Changes to a minibinder against the Pam3 gp18 plug domain

Target, a cyanophage baseplate Pam3 plug gp18 domain-containing protein from Alcaligenaceae: MIEITLKAGSANAHQRFTQRLGDNLLEFRVNYLAYQEVPLWVLDIYRDGAPVALGLGLNSGAVMTEGYNLPDDIGRLIFVGAEATLDNLGKDNHLVWLPA

Starting minibinder: MSERARELADEIYDLLLSQGDAYVEMEVDEENLSVSYDITGDVDKEKLAKQVKKILDDNGLEYRFFKNKEKKGFTTYAVVVGNLILFINITIN

Here is the predicted structure of the unmutated complex.
């Protein structure tokens, strides 16, 4: 199990980083979409410059990658803790990875 | 899903069914090794969380228990037990 570090606040409203998960080196792009009726944080995942999963909402209650046709070795992502706001991301909540 | 994981999932389901006048659904996701429970009713969510932990402790299992904040009468617990994920979604009328 790996907790993936996220940063809150308007200065980090568009953040990207690489994260090794198992045998995969992935690029995470995390964006706060302020223009929505209910603003939200969204995750896009890339591998070797190609999209793996786009538009994953940072919401709890299910495996985030549910319904995506991902390679089996990517693993599973869940988001847990307080509902994500602009200012609490990664502080009161957790992005968690589990192996397949 | 392993037979042991299915037995645990059923034990949790039975616990949820024992909560007073509550409606319970259970869905198993074999692909993601997860079980989702939806329980609707007059549920003491703190007591339920303790009862879930007791089942896990009595089975000698190591786990991580996550509590999400309420959202207009809706609460989710997420429990990680090895590779198994349990989501317990509580809607209070």
């Amino acid at each position: 199990m790996i907790e993936i570090t996220l940063k809150a606040g308007s200065a980090n409203a568009h953040q990207r980083f690489t994260q090794r998960l198992g045998d995969n080196l992935l690029e995470f792009r995390v964006n706060y979409l302020a223009y929505q009726e209910v603003p939200l944080w969204v995750l896009d995942i890339y591998r070797d410059g190609a999209p793996v999963a786009l538009g994953l909402g940072l919401n709890s209650g299910a495996v985030m990658t549910e319904g995506y046709n991902l390679p089996d070795d990517i693993g599973r992502l869940i988001f847990v803790g307080a509902e994500a706001t602009l200012d609490n991301l990664g502080k009161d909540n957790h992005l968690v990875w589990l192996p397949a | 899903m392993s037979e042991r994981a299915r037995e645990l999932a059923d034990e949790i389901y039975d616990l949820l069914l024992s909560q007073g006048d509550a409606y319970v659904e259970m869905e198993v996701d074999e692909e993601n090794l997860s079980v989702s429970y939806d329980i609707t009713g007059d549920v003491d969510k703190e007591k339920l969380a303790k009862q879930v932990k007791k089942i896990l402790d009595d089975n000698g299992l190591e786990y991580r228990f996550f509590k999400n904040k309420e959202k207009k009468g809706f609460t989710t617990y997420a429990v990680v037990v090895g590779n198994l994920i349990l989501f317990i979604n509580i809607t209070i009328n």

The site lies on target strand residues R76, I78, V80 and L98, the loop from S60 to E66, and the N-terminal M1. It offers mostly nonpolar surface and exposed backbone, with charges at R76 and E66. The binder meets it with its strands and adjoining loops, and binder D29 sits near the like-charged target E66.

All structures and outcomes here are computed predictions, and none comes from an experiment. Each mutant is compared with the parent, the best design so far. Changed positions are always the binder's.

Mutant 1. N to D at position 68, in strand 3, comes out behind in the prediction. N68 rests against target V80 and hydrogen bonds to the backbone of target G81, whereas the mutant has no reliable pose. Aspartate keeps the shape but trades a donor group for a charge, which may suit this spot poorly.

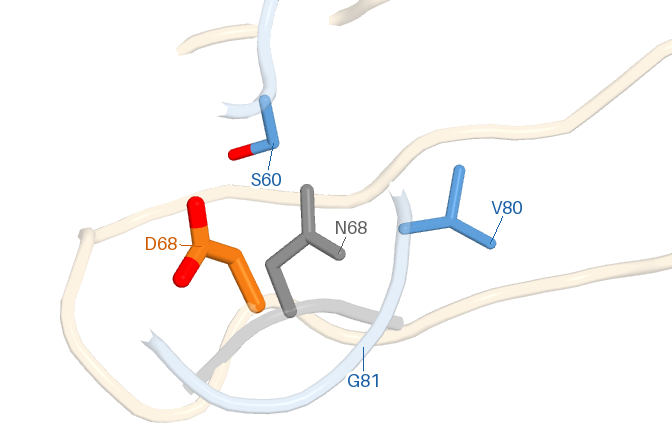
N to D at 68, overlaid on the parent's pose near target S60, V80 and G81, with the old side chain gray, the new one orange and target residues blue. The close-ups each come from a single predicted structure, whose polar contacts are dashed; the text follows the consensus of the predictions, so the two can differ.

Mutant 2. N to D at position 83, in a loop, is disfavored by the calculation. The backbone of N83 hydrogen bonds to target R76. An acid near arginine might seem attractive, yet the mutant cannot be placed with confidence, and the contacts do not say why.

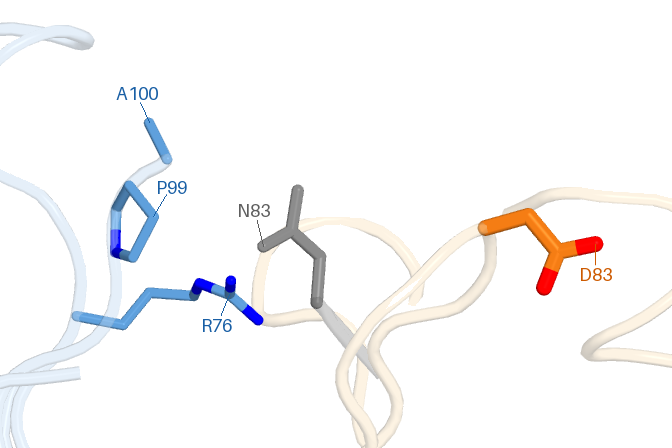
N to D at 83, overlaid on the parent's pose near target R76, P99 and A100.

Mutant 3. For F to Y at position 87, in strand 5, the predicted effect is negative. F87 lies against target G61 and A62, whose small size lets a ring approach the backbone closely. The mutant's placement is uncertain, perhaps because the added hydroxyl finds neither room nor a partner.

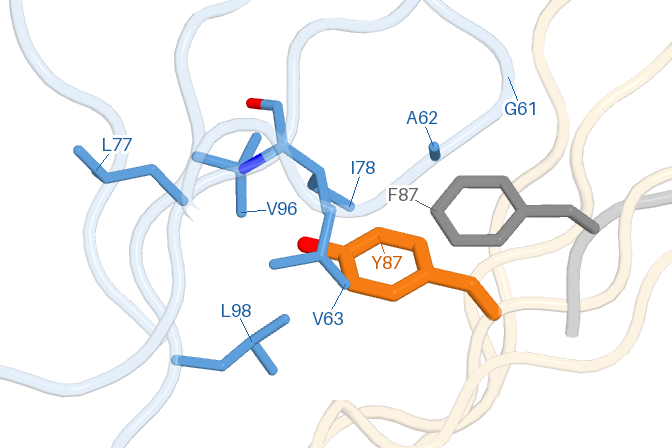
F to Y at 87, overlaid on the parent's pose near target G61, A62, V63 and I78.

Mutant 4. R to F at position 64, in strand 3, gives a poorer predicted binder. R64 leans on target M1. Phenylalanine is ordinarily a good neighbor for methionine, but no dependable pose emerges, so nonpolar character alone seems insufficient in this parent.

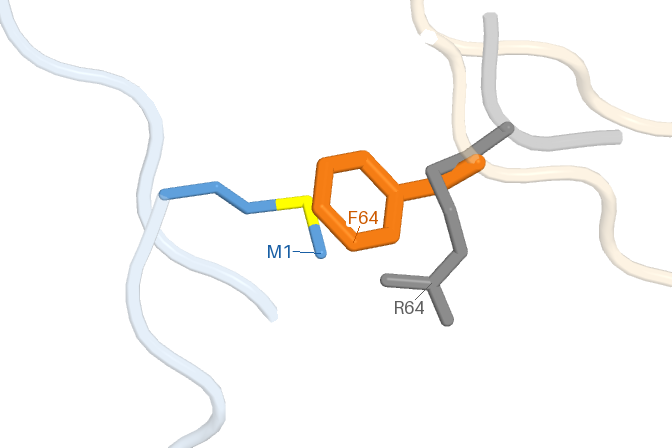
R to F at 64, with target M1.

Mutant 5. G to I at position 82, in a loop, with N to Y at position 89, in strand 5, is expected to hurt. G82 only grazes target L98, and N89 has no lasting contact. The added bulk yields no trustworthy pose. The loop may need glycine's flexibility, though either change could be responsible.

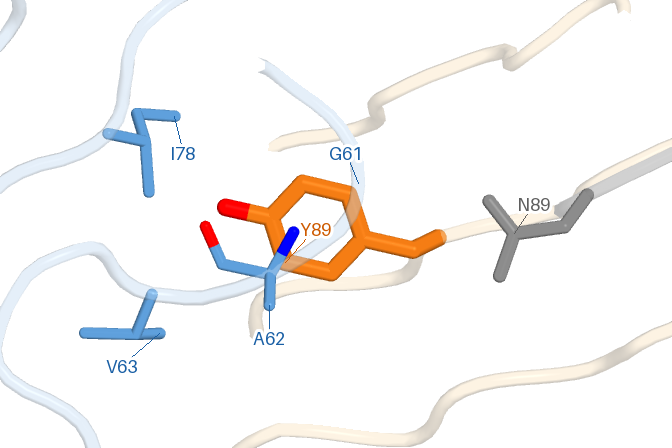
N to Y at 89, overlaid on the parent's pose near target G61, A62, V63 and I78.

Mutant 6. The calculation disfavors F to G at position 66, in strand 3, combined with F to M at position 87. The parent's rings cover target V80 and the G61–A62 stretch, respectively, and without them the pose is unresolved. Glycine removes a side chain and tends to weaken strands, while methionine lacks a flat face. Their effects cannot be separated.

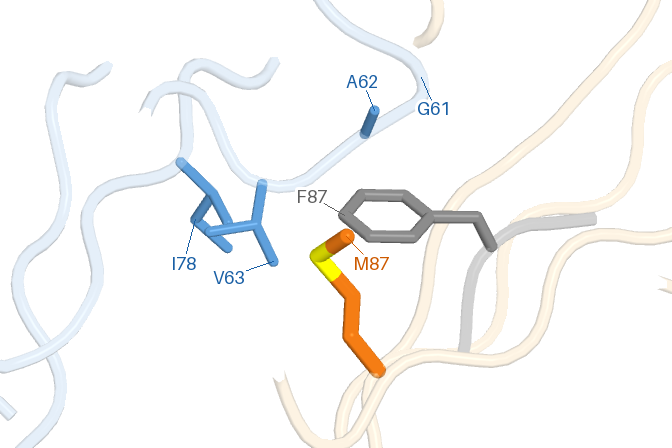
F to M at 87, overlaid on the parent's pose near target G61, A62, V63 and I78.

Mutant 7. With N to K at position 68, the design falls behind in the prediction. No convincing pose replaces the asparagine's fit against target V80 and G81. Lysine can donate hydrogen bonds but is long and charged. Since aspartate also loses, a short neutral amide may be what fits.

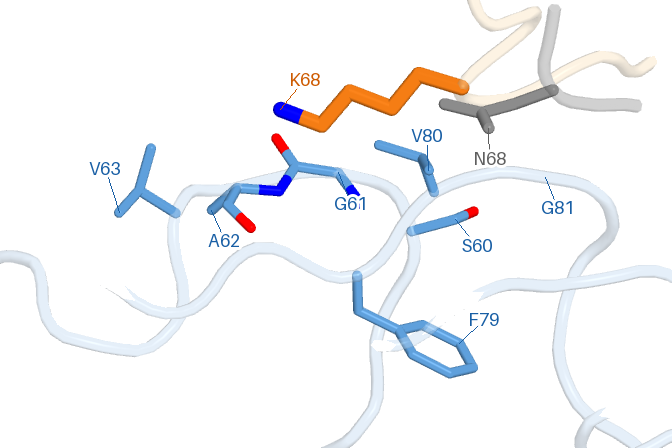
N to K at 68, with target S60, F79, V80 and G81.

Mutant 8. N to F at position 32, in a loop, and L to W at position 33, in strand 2, have a negative predicted effect. N32 touches target V63 and bonds through its backbone to target R76, against which L33 also rests. The mutant has no settled pose. Adjacent large rings may crowd the arginine, but neither is tested alone.

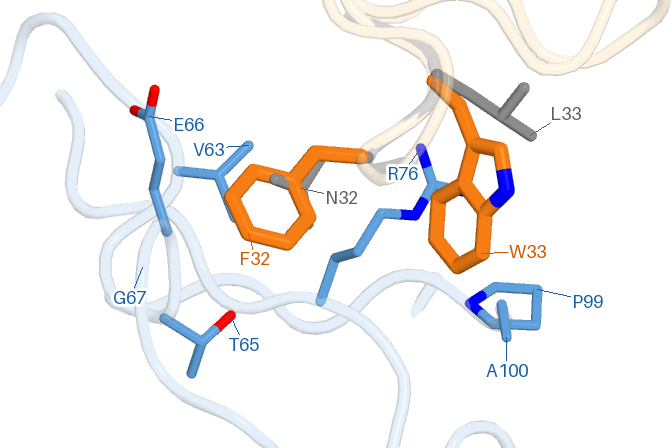
N to F at 32 and L to W at 33, overlaid on the parent's pose near target V63, E66 and R76.

Mutant 9. N to H at position 32, with K to G at position 71 in strand 3, makes a poorer predicted binder. The contacts of N32 with target V63 and R76 give way to an uncertain pose. K71 has no steady contact in this parent, but glycine could loosen its strand, so the histidine cannot be singled out.

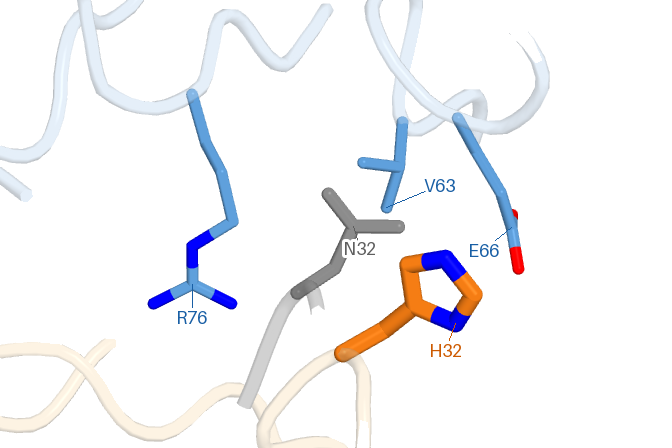
N to H at 32, with target V63, E66 and R76.

Mutant 10. F to W at position 66, with V to W at position 80 in strand 4, is disfavored in the calculation. Binder F66 meets target V80, and binder V80 meets target M1 and L98. The mutant is not confidently docked. One or both tryptophans may be too large for surfaces already in contact.

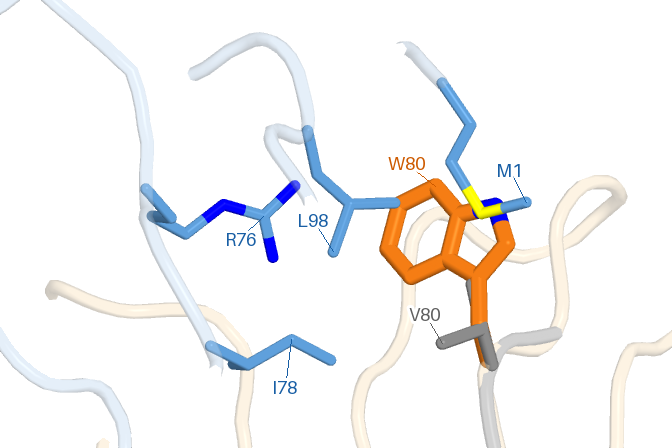
V to W at 80, overlaid on the parent's pose near target M1, R76, I78 and L98.

Mutant 11. F to I at position 66 and F to S at position 87 are together expected to hurt. The rings over target V80, G61 and A62 are again removed, and the pose is again unreliable. Isoleucine stays nonpolar but changes shape, while serine offers little surface. The result is consistent with a preference for phenylalanine at one or both positions.

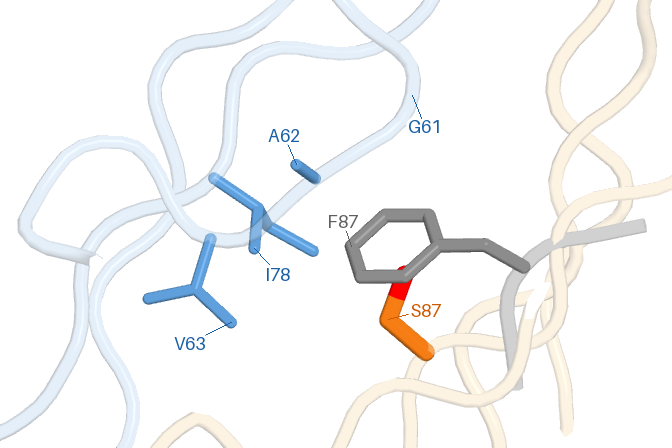
F to S at 87, overlaid on the parent's pose near target G61, A62, V63 and I78.

Mutant 12. N to Q at position 68, with N to L at position 89, comes out behind in the prediction, and no clear pose is found. Glutamine keeps the amide but extends it by a carbon, possibly overshooting the backbone of target G81. The leucine replaces a residue with no steady contact and could also contribute.

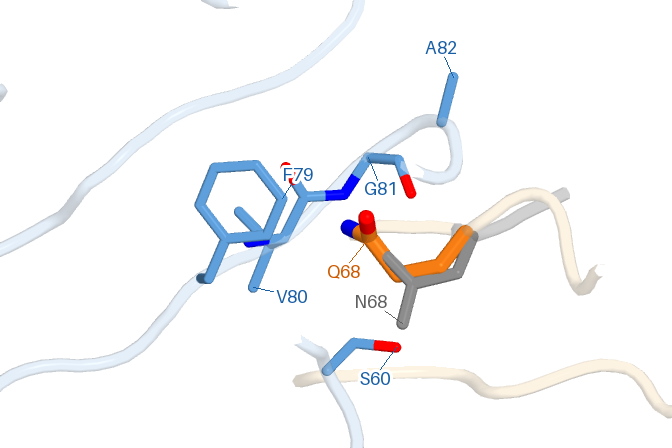
N to Q at 68, overlaid on the parent's pose near target S60, V80 and G81.

Mutant 13. E to K at position 31, in a loop, with L to N at position 33, comes out ahead in the prediction. E31 has no regular partner, whereas K31 hydrogen bonds to the backbone of target Y68. N33 only brushes target R76, where leucine packed, and binder N83 gains a side-chain hydrogen bond to that arginine. Lysine may also ease repulsion near target E66. Neither change can take sole credit, and both enter the parent.

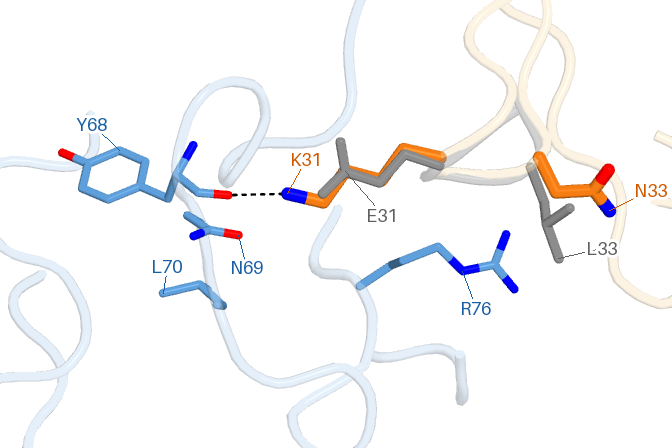
E to K at 31 and L to N at 33, with target Y68, N69, L70 and R76.

Mutant 14. For T to F at position 76, in strand 4, the predicted effect is strongly negative. In the parent, T76 hydrogen bonds to target S60. Phenylalanine removes the hydroxyl and adds a large ring, and the pose becomes doubtful. A small polar residue seems better suited to this loop.

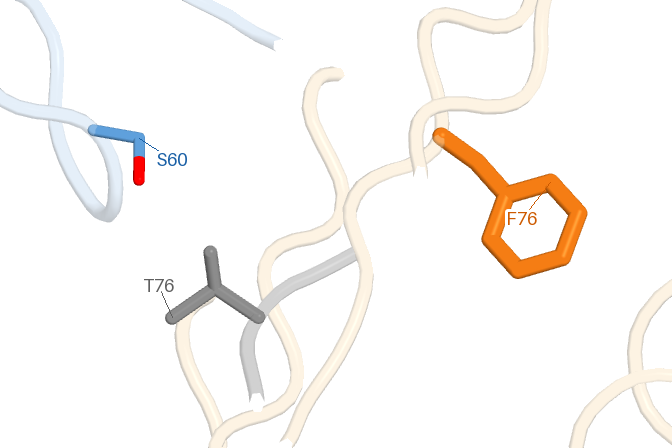
T to F at 76, overlaid on the parent's pose near target S60.

Mutant 15. A to T at position 78, in strand 4, gives a much better predicted binder. Alanine scarcely reaches target V80, while threonine packs against it. The branched side chain probably fills a small gap, and threonine is also well suited to strands. This change alone accounts for the gain and is carried forward.

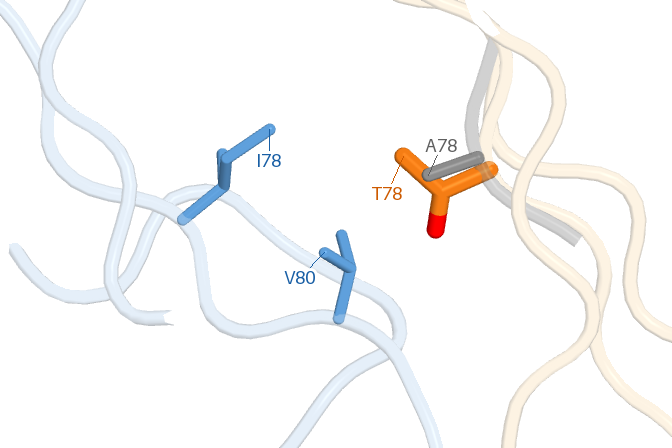
A to T at 78, with target I78 and V80.

Mutant 16. N to Q at position 33, with T to I at position 76, is strongly disfavored by the calculation. In this parent, N33 has only a glancing contact with target R76, as T76 does with target S60 and G61. The mutant has no credible pose. Isoleucine, like phenylalanine, is larger than threonine and nonpolar, which suggests a shared cause, although glutamine may play a part.

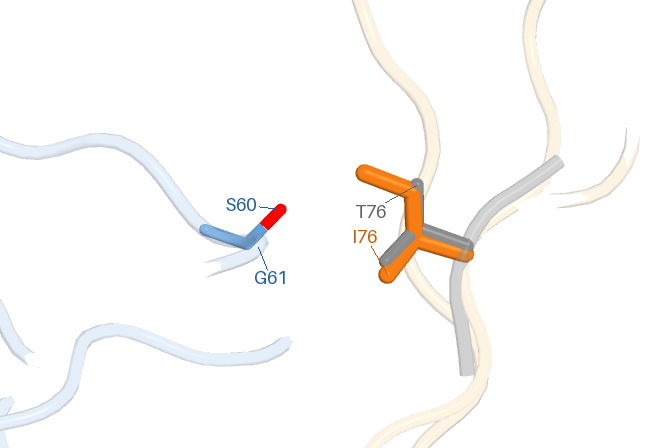
T to I at 76, overlaid on the parent's pose near target S60 and G61.

Mutant 17. I to S at position 85, in strand 5, is expected to hurt badly. I85 packs against target R76 and L98. In a shifted pose, S85 instead hydrogen bonds to R76 and to the backbone of target P99. Binder N33 gains a backbone bond to R76, and binder F66 reaches target H94. However, binder N32 leaves target V63, binder N68 leaves target S60, and binder N83 loses its backbone bond to R76. The new polar contacts apparently cannot replace the nonpolar fit.

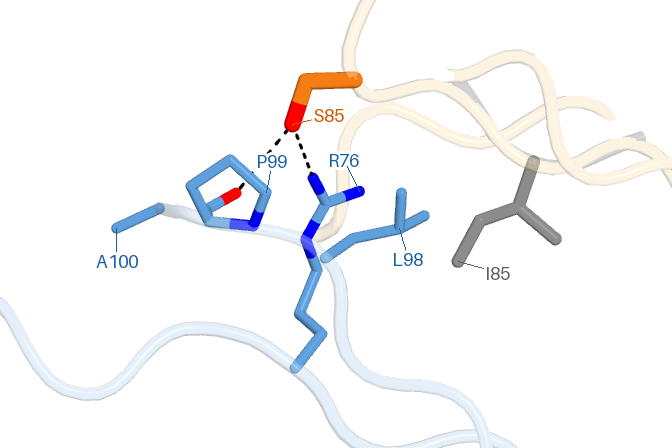
I to S at 85, with the parent overlaid on the new pose near target R76, L98, P99 and A100.

Mutant 18. L to E at position 17, in helix 1, with R to Y at position 64, is favored by the calculation. Position 17 has no steady target contact before or after, and Y64 lies against target M1 as arginine did. These contacts do not explain the gain. Phenylalanine at 64 lost in an earlier parent, so a ring is no guarantee; the hydroxyl, the intervening changes or E17 could matter. Both changes are kept.

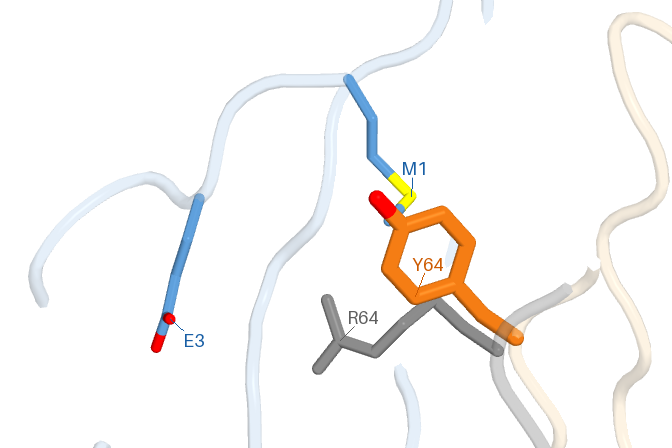
R to Y at 64, with target M1 and E3.

Mutant 19. E to L at position 3, in helix 1, with Y to R at position 64, has a negative predicted effect. Position 3 makes no stable contact either way, and R64 still meets target M1. The pose shifts, however: binder F66 picks up target H94, while binder N32 loses target V63 and binder F87 loses target G61 and A62. Tyrosine may help hold the binder's orientation, but the accompanying leucine leaves that unproven.

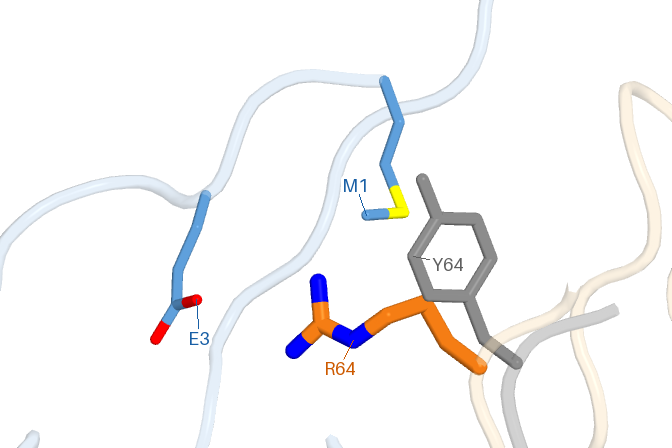
Y to R at 64, with target M1 and E3.

The best design overall is mutant 18: MSERARELADEIYDLLESQGDAYVEMEVDEKNNSVSYDITGDVDKEKLAKQVKKILDDNGLEYYFFKNKEKKGFTTYTVVVGNLILFINITIN

It carries L to E at 17, E to K at 31, L to N at 33, R to Y at 64 and A to T at 78. It is a far better predicted binder than the starting design, and its modelled interface is confident.

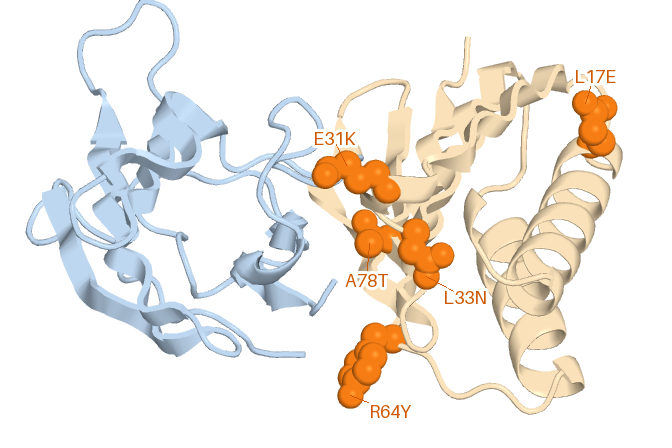
The final complex, with the target pale blue, the binder pale orange and side chains that differ from the start as orange spheres.

The predictions favor a closely fitted, largely nonpolar center on this target. Binder F87 covers target G61, A62, V63 and I78, binder I85 meets target R76 and L98, and binder V80 also rests on L98. Binder F66 and T78 pack against target V80, with the small branched threonine giving the clearest single gain. Tyrosine at binder position 64 is favored beside target M1, on less direct evidence.

Around that center, the predictions favor short neutral polar residues: N68 at target S60 and G81, N32 and N83 at target R76, and threonine at binder position 76. Lysines serve the rim. In the final model, binder K31 bonds to the backbone of target L70, binder K69 pairs backbone to backbone with target G81 and touches target E83, and binder K71 forms a salt bridge with E83. Binder D29 remains near target E66, an untested like-charge pairing.

The calculations argue against a charge at binder position 68, aspartate at 83, larger nonpolar residues at 76, serine at 85 and even an added hydroxyl on F87. Large rings at 32 and 33, or tryptophans at 66 and 80, are disfavored as pairs. Filling a small gap while preserving the existing packing is expected to help more than adding bulk or trading that packing for hydrogen bonds.